# Mutating a minibinder against Cmr5

The target is the CRISPR type III-B/RAMP module-associated protein Cmr5.

Target sequence: MRPSIAQERAKHALNEIRKINNDNGRYSSDNKNKYASYVESLPATILANGLGQAMATLLAQAKGDKEDLHYVLYNSIQSWLCRDHSQAPYRNAEDLMEAIVNSSRETYIQAQMEALAYLEWLKKFAVAFFKKETVVEKEETS

Starting binder: SEEEEAERKFLIAKRLLKEILKLLMGMGDEAGVERMVDIVREYFSDPNVDLDGFIEVLKKALKKAEEAAAAQ

Folding the sequences together gives this model.
Amino acid sequence: MRPSIAQERAKHALNEIRKINNDNGRYSSDNKNKYASYVESLPATILANGLGQAMATLLAQAKGDKEDLHYVLYNSIQSWLCRDHSQAPYRNAEDLMEAIVNSSRETYIQAQMEALAYLEWLKKFAVAFFKKETVVEKEETS
Amino acid sequence: SEEEEAERKFLIAKRLLKEILKLLMGMGDEAGVERMVDIVREYFSDPNVDLDGFIEVLKKALKKAEEAAAAQ
């Protein structure tokens, strides 16, 4: 039985989170928490400004540093949208920004929808792995 | 012109999708978001896609999402 695209979306997102989590201490707990915040806010940015502008903003925030978690987020979405799969909107594109700039209106809408659905899974995993639960017992006066 | 009318319909569709997704994501309705992805993919798999038909489907989806949000 073929995995559904929803299962593939979830699997890709989980793998991206595990890479960040297991990167030999490259990212501090604070950095991972910030990454989760980037993922949480990105859907609203995409809805407000469109996929193209949201992706360009991540690249600008990364400032050319491919280890910056803004770039890692950009690349996770690039990897999903450009994967070698018949249902990928930008199948086998090397560069997401070039694909977006050259995109038909219809493909662009599809890509934006796919990114939002992917981000729902990425958000769940980023929160589960990187956000601290603050309900652990803690005395204000201690 | 026909080009201007098509642009206007495209913008209407984008606005409807934005509102639907805001509601579905606000409710945490992941299955709903995935259904919207499928709907968009189905409509654009046909090279003769009709923007009027697409807008009608989106209007129905928005109404359902609004009703679901209001029932909270």
């Amino acid at each position: 039985m073929r995995p559904s695209i929803a299962q593939e979306r979830a699997k890709h997102a989980l793998n991206e989170i595990r890479k960040i989590n297991n990167d030999n201490g490259r990212y501090s707990s604070d950095n991972k928490n910030k990454y989760a915040s980037y993922v949480e806010s990105l859907p609203a940015t995409i809805l407000a400004n469109g996929l193209g502008q949201a992706m360009a903003t991540l690249l600008a925030q990364a400032k050319g540093d491919k280890e910056d978690l803004h770039y890692v987020l950009y690349n996770s979405i690039q990897s999903w949208l450009c994967r070698d799969h018949s249902q990928a909107p930008y199948r086998n594109a090397e560069d997401l920004m070039e694909a977006i700039v050259n995109s038909s209106r219809e493909t662009y809408i599809q890509a934006q929808m796919e990114a939002l659905a992917y981000l729902e899974w990425l958000k769940k995993f980023a929160v589960a792995f990187f956000k601290k639960e603050t309900v652990v017992e803690k005395e204000e006066t201690s | 012109s026909e080009e201007e009318e098509a642009e206007r319909k495209f913008l209407i569709a984008k606005r409807l999708l934005k509102e639907i997704l805001k509601l579905l994501m606000g409710m945490g309705d992941e299955a709903g978001v995935e259904r919207m992805v499928d709907i968009v993919r189905e409509y654009f798999s046909d090279p003769n896609v009709d923007l009027d038909g697409f807008i009608e489907v989106l209007k129905k989806a928005l109404k359902k999402a609004e009703e679901a949000a209001a029932a909270q």

Every structure and binding effect described here is a computer prediction, not a measurement.

Variant 1. The mutation p.Glu34Trp, in the binder's second helix, is a predicted step back from the starting design, our first template. It replaces an acid with a bulky aromatic ring. Neither version settles into a reliable position on the target, so contacts cannot explain the loss.

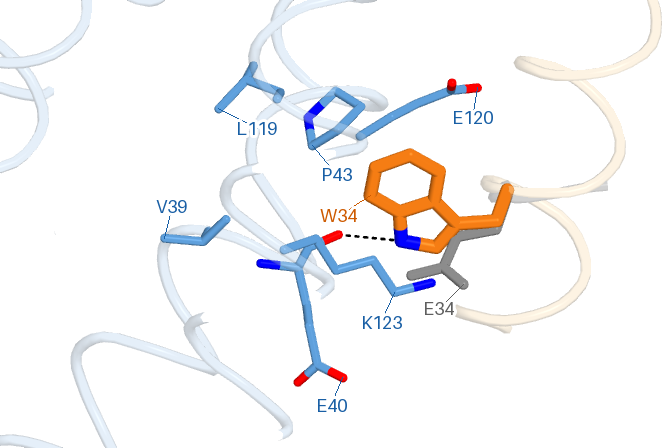
Binder p.Glu34Trp, with the old side chain (gray) overlaid on the pose of the new (orange), and target residues including Pro43, Leu119 and Glu120 (blue). Dashes in these pictures mark polar contacts in a single prediction; the text counts only contacts that most of the models share.

Variant 2. Put simply, p.Phe10Asp and p.Arg41Leu together make the binder stick less tightly in the model. The first helix trades a ring for an acid, and the second loses a positive charge. Docking remains uncertain, and neither mutation can be blamed individually.

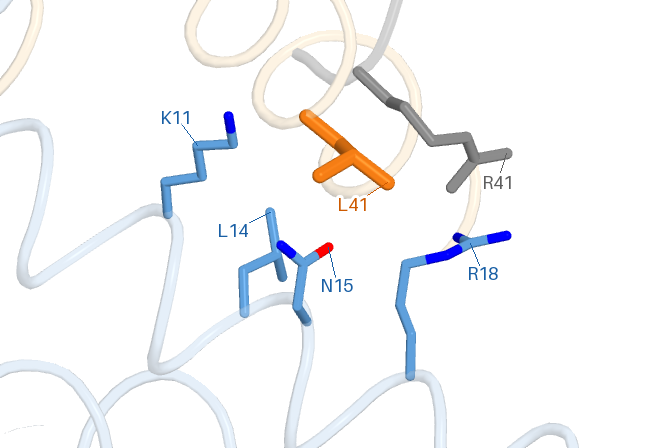
Binder p.Arg41Leu, with the old binder overlaid on the new pose, and target Lys11, Leu14, Asn15 and Arg18.

Variant 3. Here p.Leu21Met, in the first helix, gives a far tighter predicted binder than the template. A credible complex now appears, with Met21 resting against target Met113 and Leu116. Methionine's long, flexible side chain plausibly helps it settle onto this hydrophobic patch. This variant becomes the template.

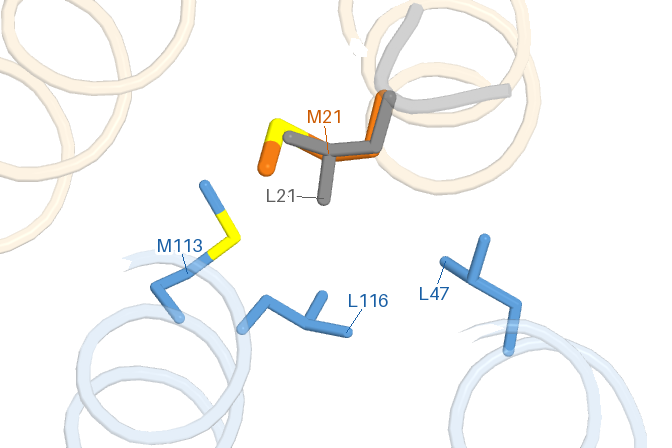
Binder p.Leu21Met with target Leu47, Met113 and Leu116.

Variant 4. With p.Phe44Tyr, in the second helix, predicted binding suffers. Phe44 lies against target Glu106 and Ile109, whereas Tyr44 keeps Glu106 but exchanges Ile109 for Gln110. Binder Glu30 also loses a hydrogen bond to target Trp121 and gains contact with Lys124. The added hydroxyl may fit poorly here, so Phe44 stays.

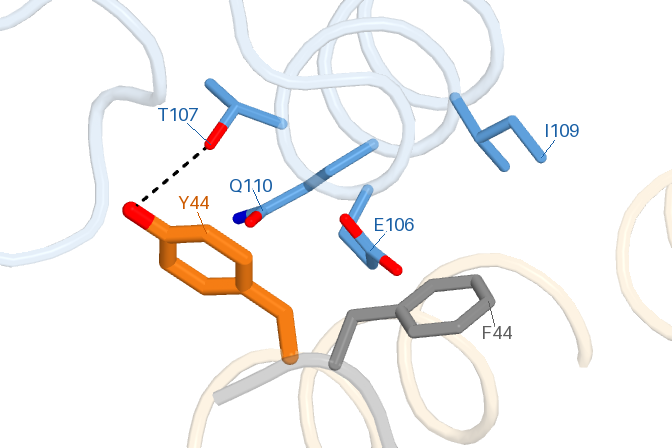
Binder p.Phe44Tyr with target Glu106, Thr107, Ile109 and Gln110.

Variant 5. I'd call p.Met25Leu, in the first helix, a winner for predicted binding. Met25 touches target Pro43, Leu116 and Glu120, while Leu25 touches Leu47 and Glu120. The list of neighbors shrinks, but the less flexible leucine may fit more snugly beside Leu47. Leu25 joins the template.

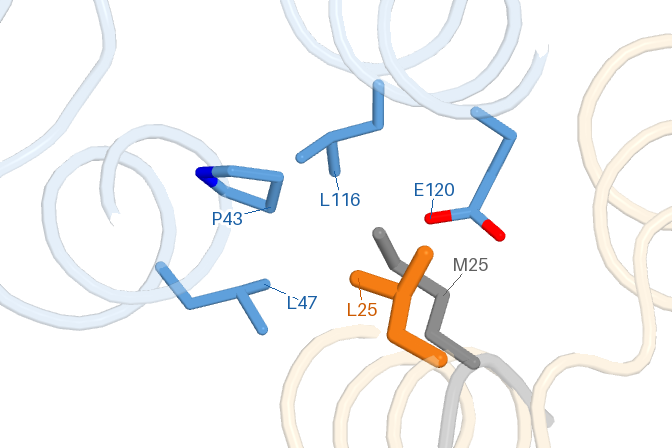
Binder p.Met25Leu with target Pro43, Leu47, Leu116 and Glu120.

Variant 6. Against the template, p.Phe10Trp loses heavily on predicted affinity. Phe10, in the first helix, leans on target Arg105, whose long carbon stem can support nonpolar packing. With Trp10 the binder no longer docks convincingly. The larger double ring is probably too much for the space, and the mutation is dropped.

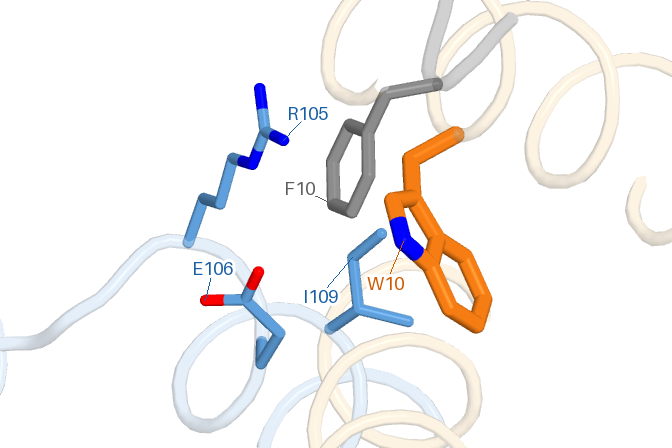
Binder p.Phe10Trp, overlaid on the template's pose, with target Arg105, Glu106 and Ile109.

Variant 7. The mutation p.Phe44Tyr, now made alongside Leu25, is a large predicted regression. In this template Phe44 touches target Glu106, Ile109 and Gln110, and its backbone hydrogen-bonds to Gln110. Tyr44 loses both links to Gln110. An unfavorable approach between binder Arg41 and target Arg9 disappears, evidently without compensating. Tyrosine loses different contacts in the two backgrounds, suggesting a generally poor fit.

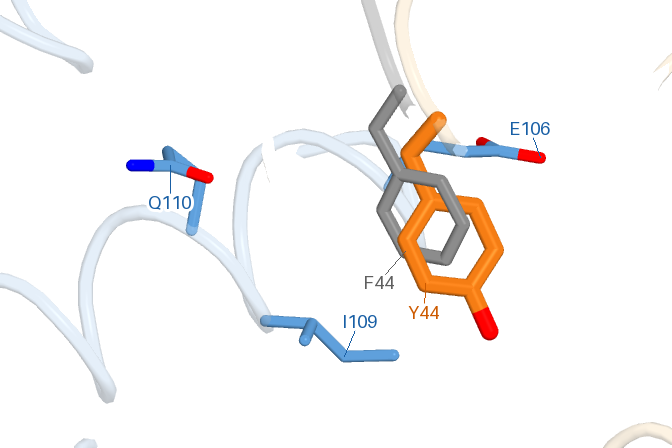
Binder p.Phe44Tyr with target Glu106, Ile109 and Gln110.

Variant 8. With p.Phe10Met and p.Glu30Gln, the binder is expected to stick about as well as before. Met10 preserves the packing against target Arg105. In the second helix, Gln30 replaces a salt bridge to target Lys124 with a hydrogen bond, and its packing shifts from Lys124 to Glu120 and Trp121. Binder Leu25 also reaches target Leu116. Both mutations may be tolerated, or their effects may cancel; neither is kept.

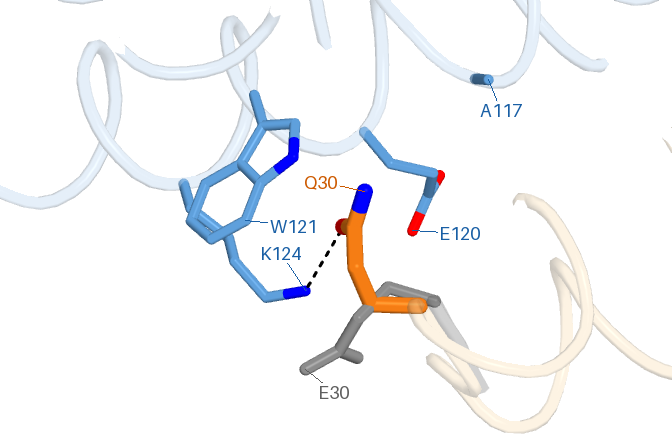
Binder p.Glu30Gln with target Ala117, Glu120, Trp121 and Lys124.

Variant 9. Next comes p.Val37Ser, in the second helix, which yields a tighter predicted binder. Val37 only packs against target Met113 and Glu114. Ser37 keeps the Met113 contact and hydrogen-bonds to both the side chain and backbone of Glu114, so a small hydroxyl seems to suit this polar neighbor. Binder Leu25, Glu30 and Val33 also gain contact with target Pro43, Glu120 and Leu116, respectively. Ser37 is carried forward.

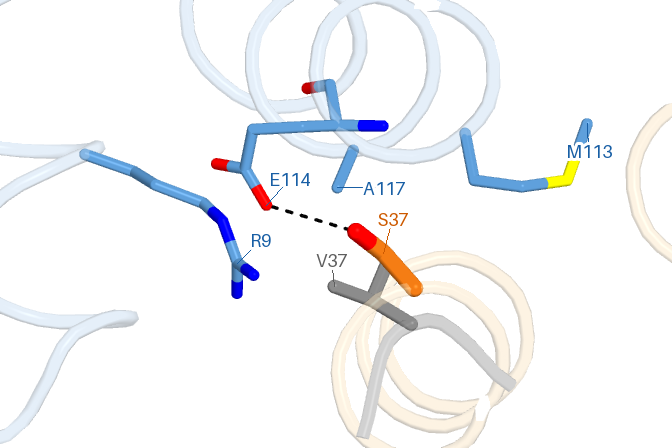
Binder p.Val37Ser with target Arg9, Met113, Glu114 and Ala117.

Variant 10. When p.Ser37Arg is paired with p.Val40Ile, predicted binding suffers badly. In the template, Ser37 bonds to target Glu114, and Val40, a turn further along, nestles against Ile109, Gln110 and Met113. The variant has no dependable binding position. Arginine could in principle pair with Glu114, but both replacements add bulk, so crowding from either is a likely cause. Both are discarded.

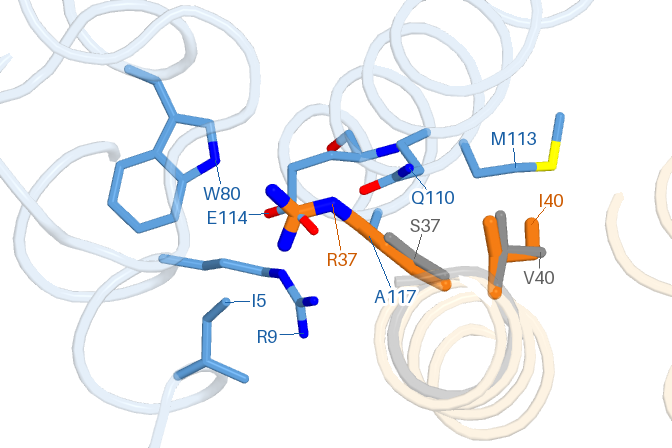
Binder p.Ser37Arg and p.Val40Ile, overlaid on the template's pose, with target residues including Arg9, Gln110, Met113 and Glu114.

Variant 11. I'd call p.Leu25Lys a heavy loser for predicted binding. Leu25 covers target Pro43 and Leu47, and with lysine there the model cannot place the binder with confidence. Burying a charge against these nonpolar residues is probably costly, even with target Glu120 nearby. Leu25 remains.

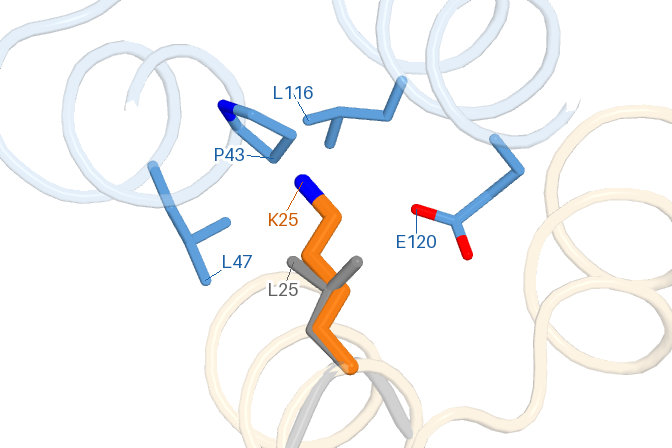
Binder p.Leu25Lys, overlaid on the template's pose, with target Pro43, Leu47, Leu116 and Glu120.

Variant 12. Against the template, p.Phe10Asp on its own loses by a wide margin on predicted affinity. Phe10 here spans target Arg105, Glu106 and Ile109. Asp10 gives up that packing for a salt bridge to Arg105, and binder Leu17 loses touch with target Ile109. A new ion pair apparently cannot repay the lost nonpolar surface, so Phe10 stays.

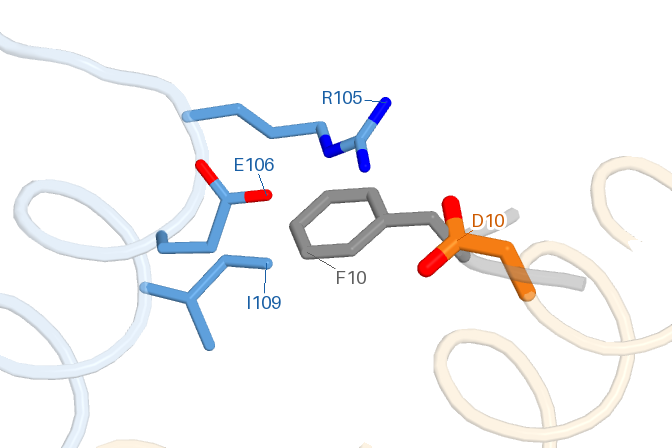
Binder p.Phe10Asp with target Arg105, Glu106 and Ile109.

Variant 13. The pair p.Glu30Thr and p.Phe44Leu is a predicted improvement. Glu30 forms a salt bridge with target Lys124 but sits close to the like-charged Glu120. Thr30 gives up the bridge, turns the repulsion into a hydrogen bond with Glu120, and still packs against both. Leu44 keeps phenylalanine's contacts with target Glu106, Ile109 and Gln110 and restores the backbone hydrogen bond to Gln110, although binder Leu17 loses contact with Ile109. Either mutation could supply the gain, and both enter the template.

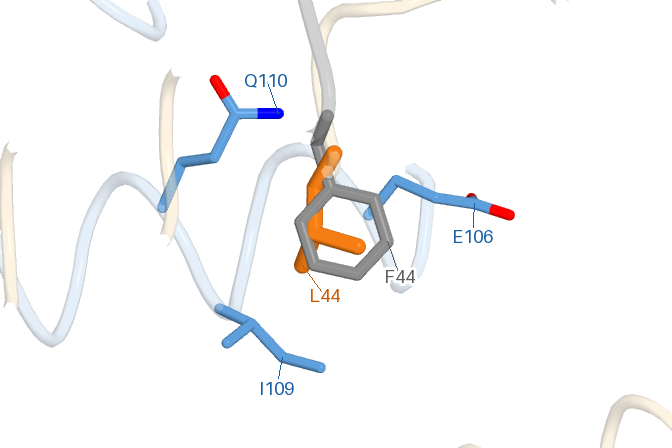
Binder p.Phe44Leu with target Glu106, Ile109 and Gln110.

Variant 14. Put simply, p.Ala6Trp with p.Val33Tyr makes the binder stick far less tightly in the model. Ala6, in the first helix, only grazes target Arg105, while Val33, in the second, fits against Leu116, Ala117 and Glu120. With both rings installed, no reliable complex forms. Crowding at the closely packed position 33 is plausible, but Trp6 may contribute. Neither is kept.

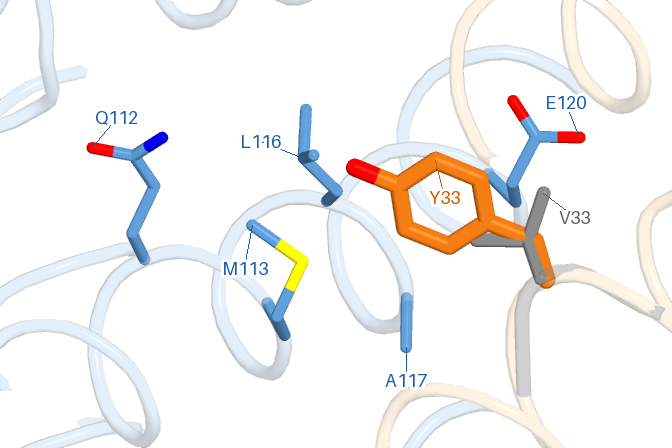
Binder p.Val33Tyr, overlaid on the template's pose, with target Gln112, Met113, Leu116, Ala117 and Glu120.

Variant 15. Here p.Met21Ile gives a predicted binder about as tight as the template. Ile21 retains target Leu47 and Met113 but loses Leu116, and binder Leu25 slips off Leu47. A branched side chain therefore seems acceptable in this background, and the contacts do not explain why leucine did so poorly in the starting design. Met21 stays.

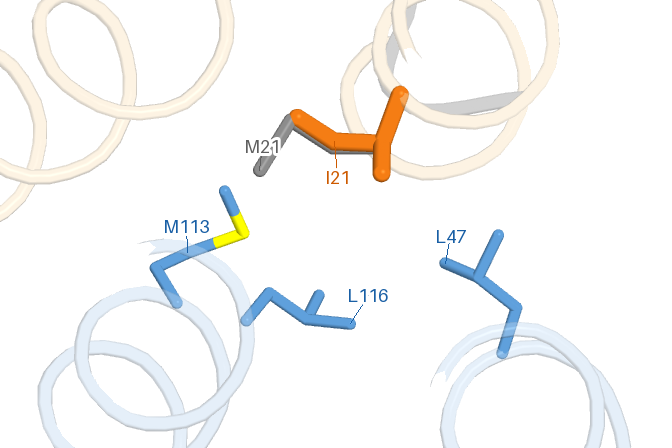
Binder p.Met21Ile with target Leu47, Met113 and Leu116.

Variant 16. With p.Lys18Phe, in the first helix, predicted binding is essentially unaffected. Lys18 just brushes target Leu47 and Ala48. Phe18 packs against Leu47, but binder Leu25 loses its contacts with Leu47 and Glu120. The gain and losses may offset each other, and the template stands.

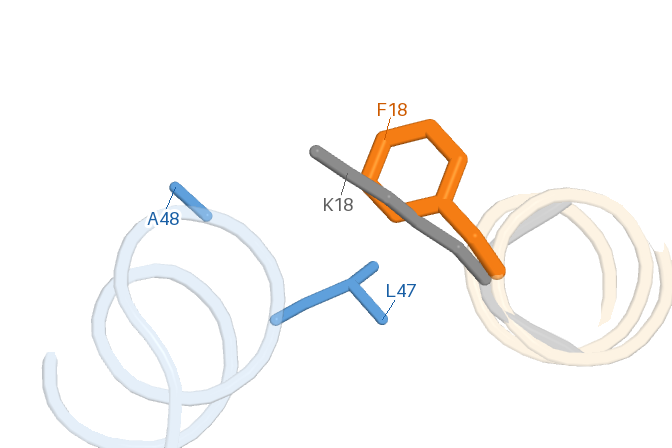
Binder p.Lys18Phe with target Leu47 and Ala48.

Variant 17. I'd call p.Glu7Gln, early in the first helix, neutral for predicted binding. The salt bridge from Glu7 to target Arg105 becomes a hydrogen bond. A polar partner seems sufficient, with the charge adding little. Glu7 is retained.

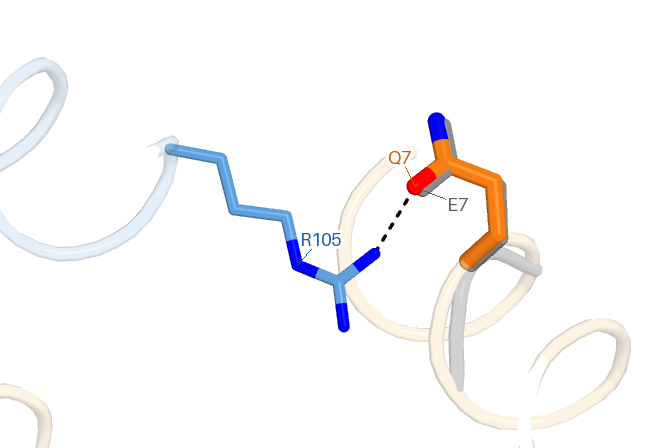
Binder p.Glu7Gln with target Arg105.

The best design is variant 13, carrying p.Leu21Met, p.Met25Leu, p.Glu30Thr, p.Val37Ser and p.Phe44Leu. It has a confidently modelled interface and is predicted to bind far better than the starting design.

Final binder: SEEEEAERKFLIAKRLLKEIMKLLLGMGDTAGVERMSDIVREYLSDPNVDLDGFIEVLKKALKKAEEAAAAQ

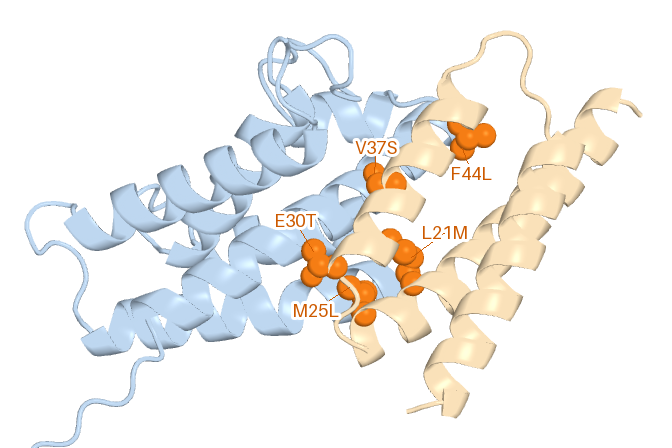
The final complex, with the target pale blue, the binder pale orange, and side chains that differ from the start as orange spheres.

The predictions favor a binder that lays medium-sized hydrophobic side chains along the target helix running from Arg105 to Lys124 and onto nearby Pro43 and Leu47. In the binder's first helix, that means phenylalanine, or perhaps methionine, at 10, methionine or isoleucine at 21, and leucine at 25. In the second, it means valine at 33 and 40, and leucine or phenylalanine at 44.

The favored polar contacts come from binder Ser37 to target Glu114, probably Thr30 to Glu120, and glutamate or glutamine at 7 to Arg105. Binder Glu34 and Asp38 also pair with target Arg9, and binder Arg41 with target Glu114, though these bridges are not tested in the docked complex.

The predictions argue against aspartate or tryptophan at 10, lysine at 25, and tyrosine at 44. They also warn against extra bulk at 6, 33, 37 and 40, although that evidence comes only from paired mutations.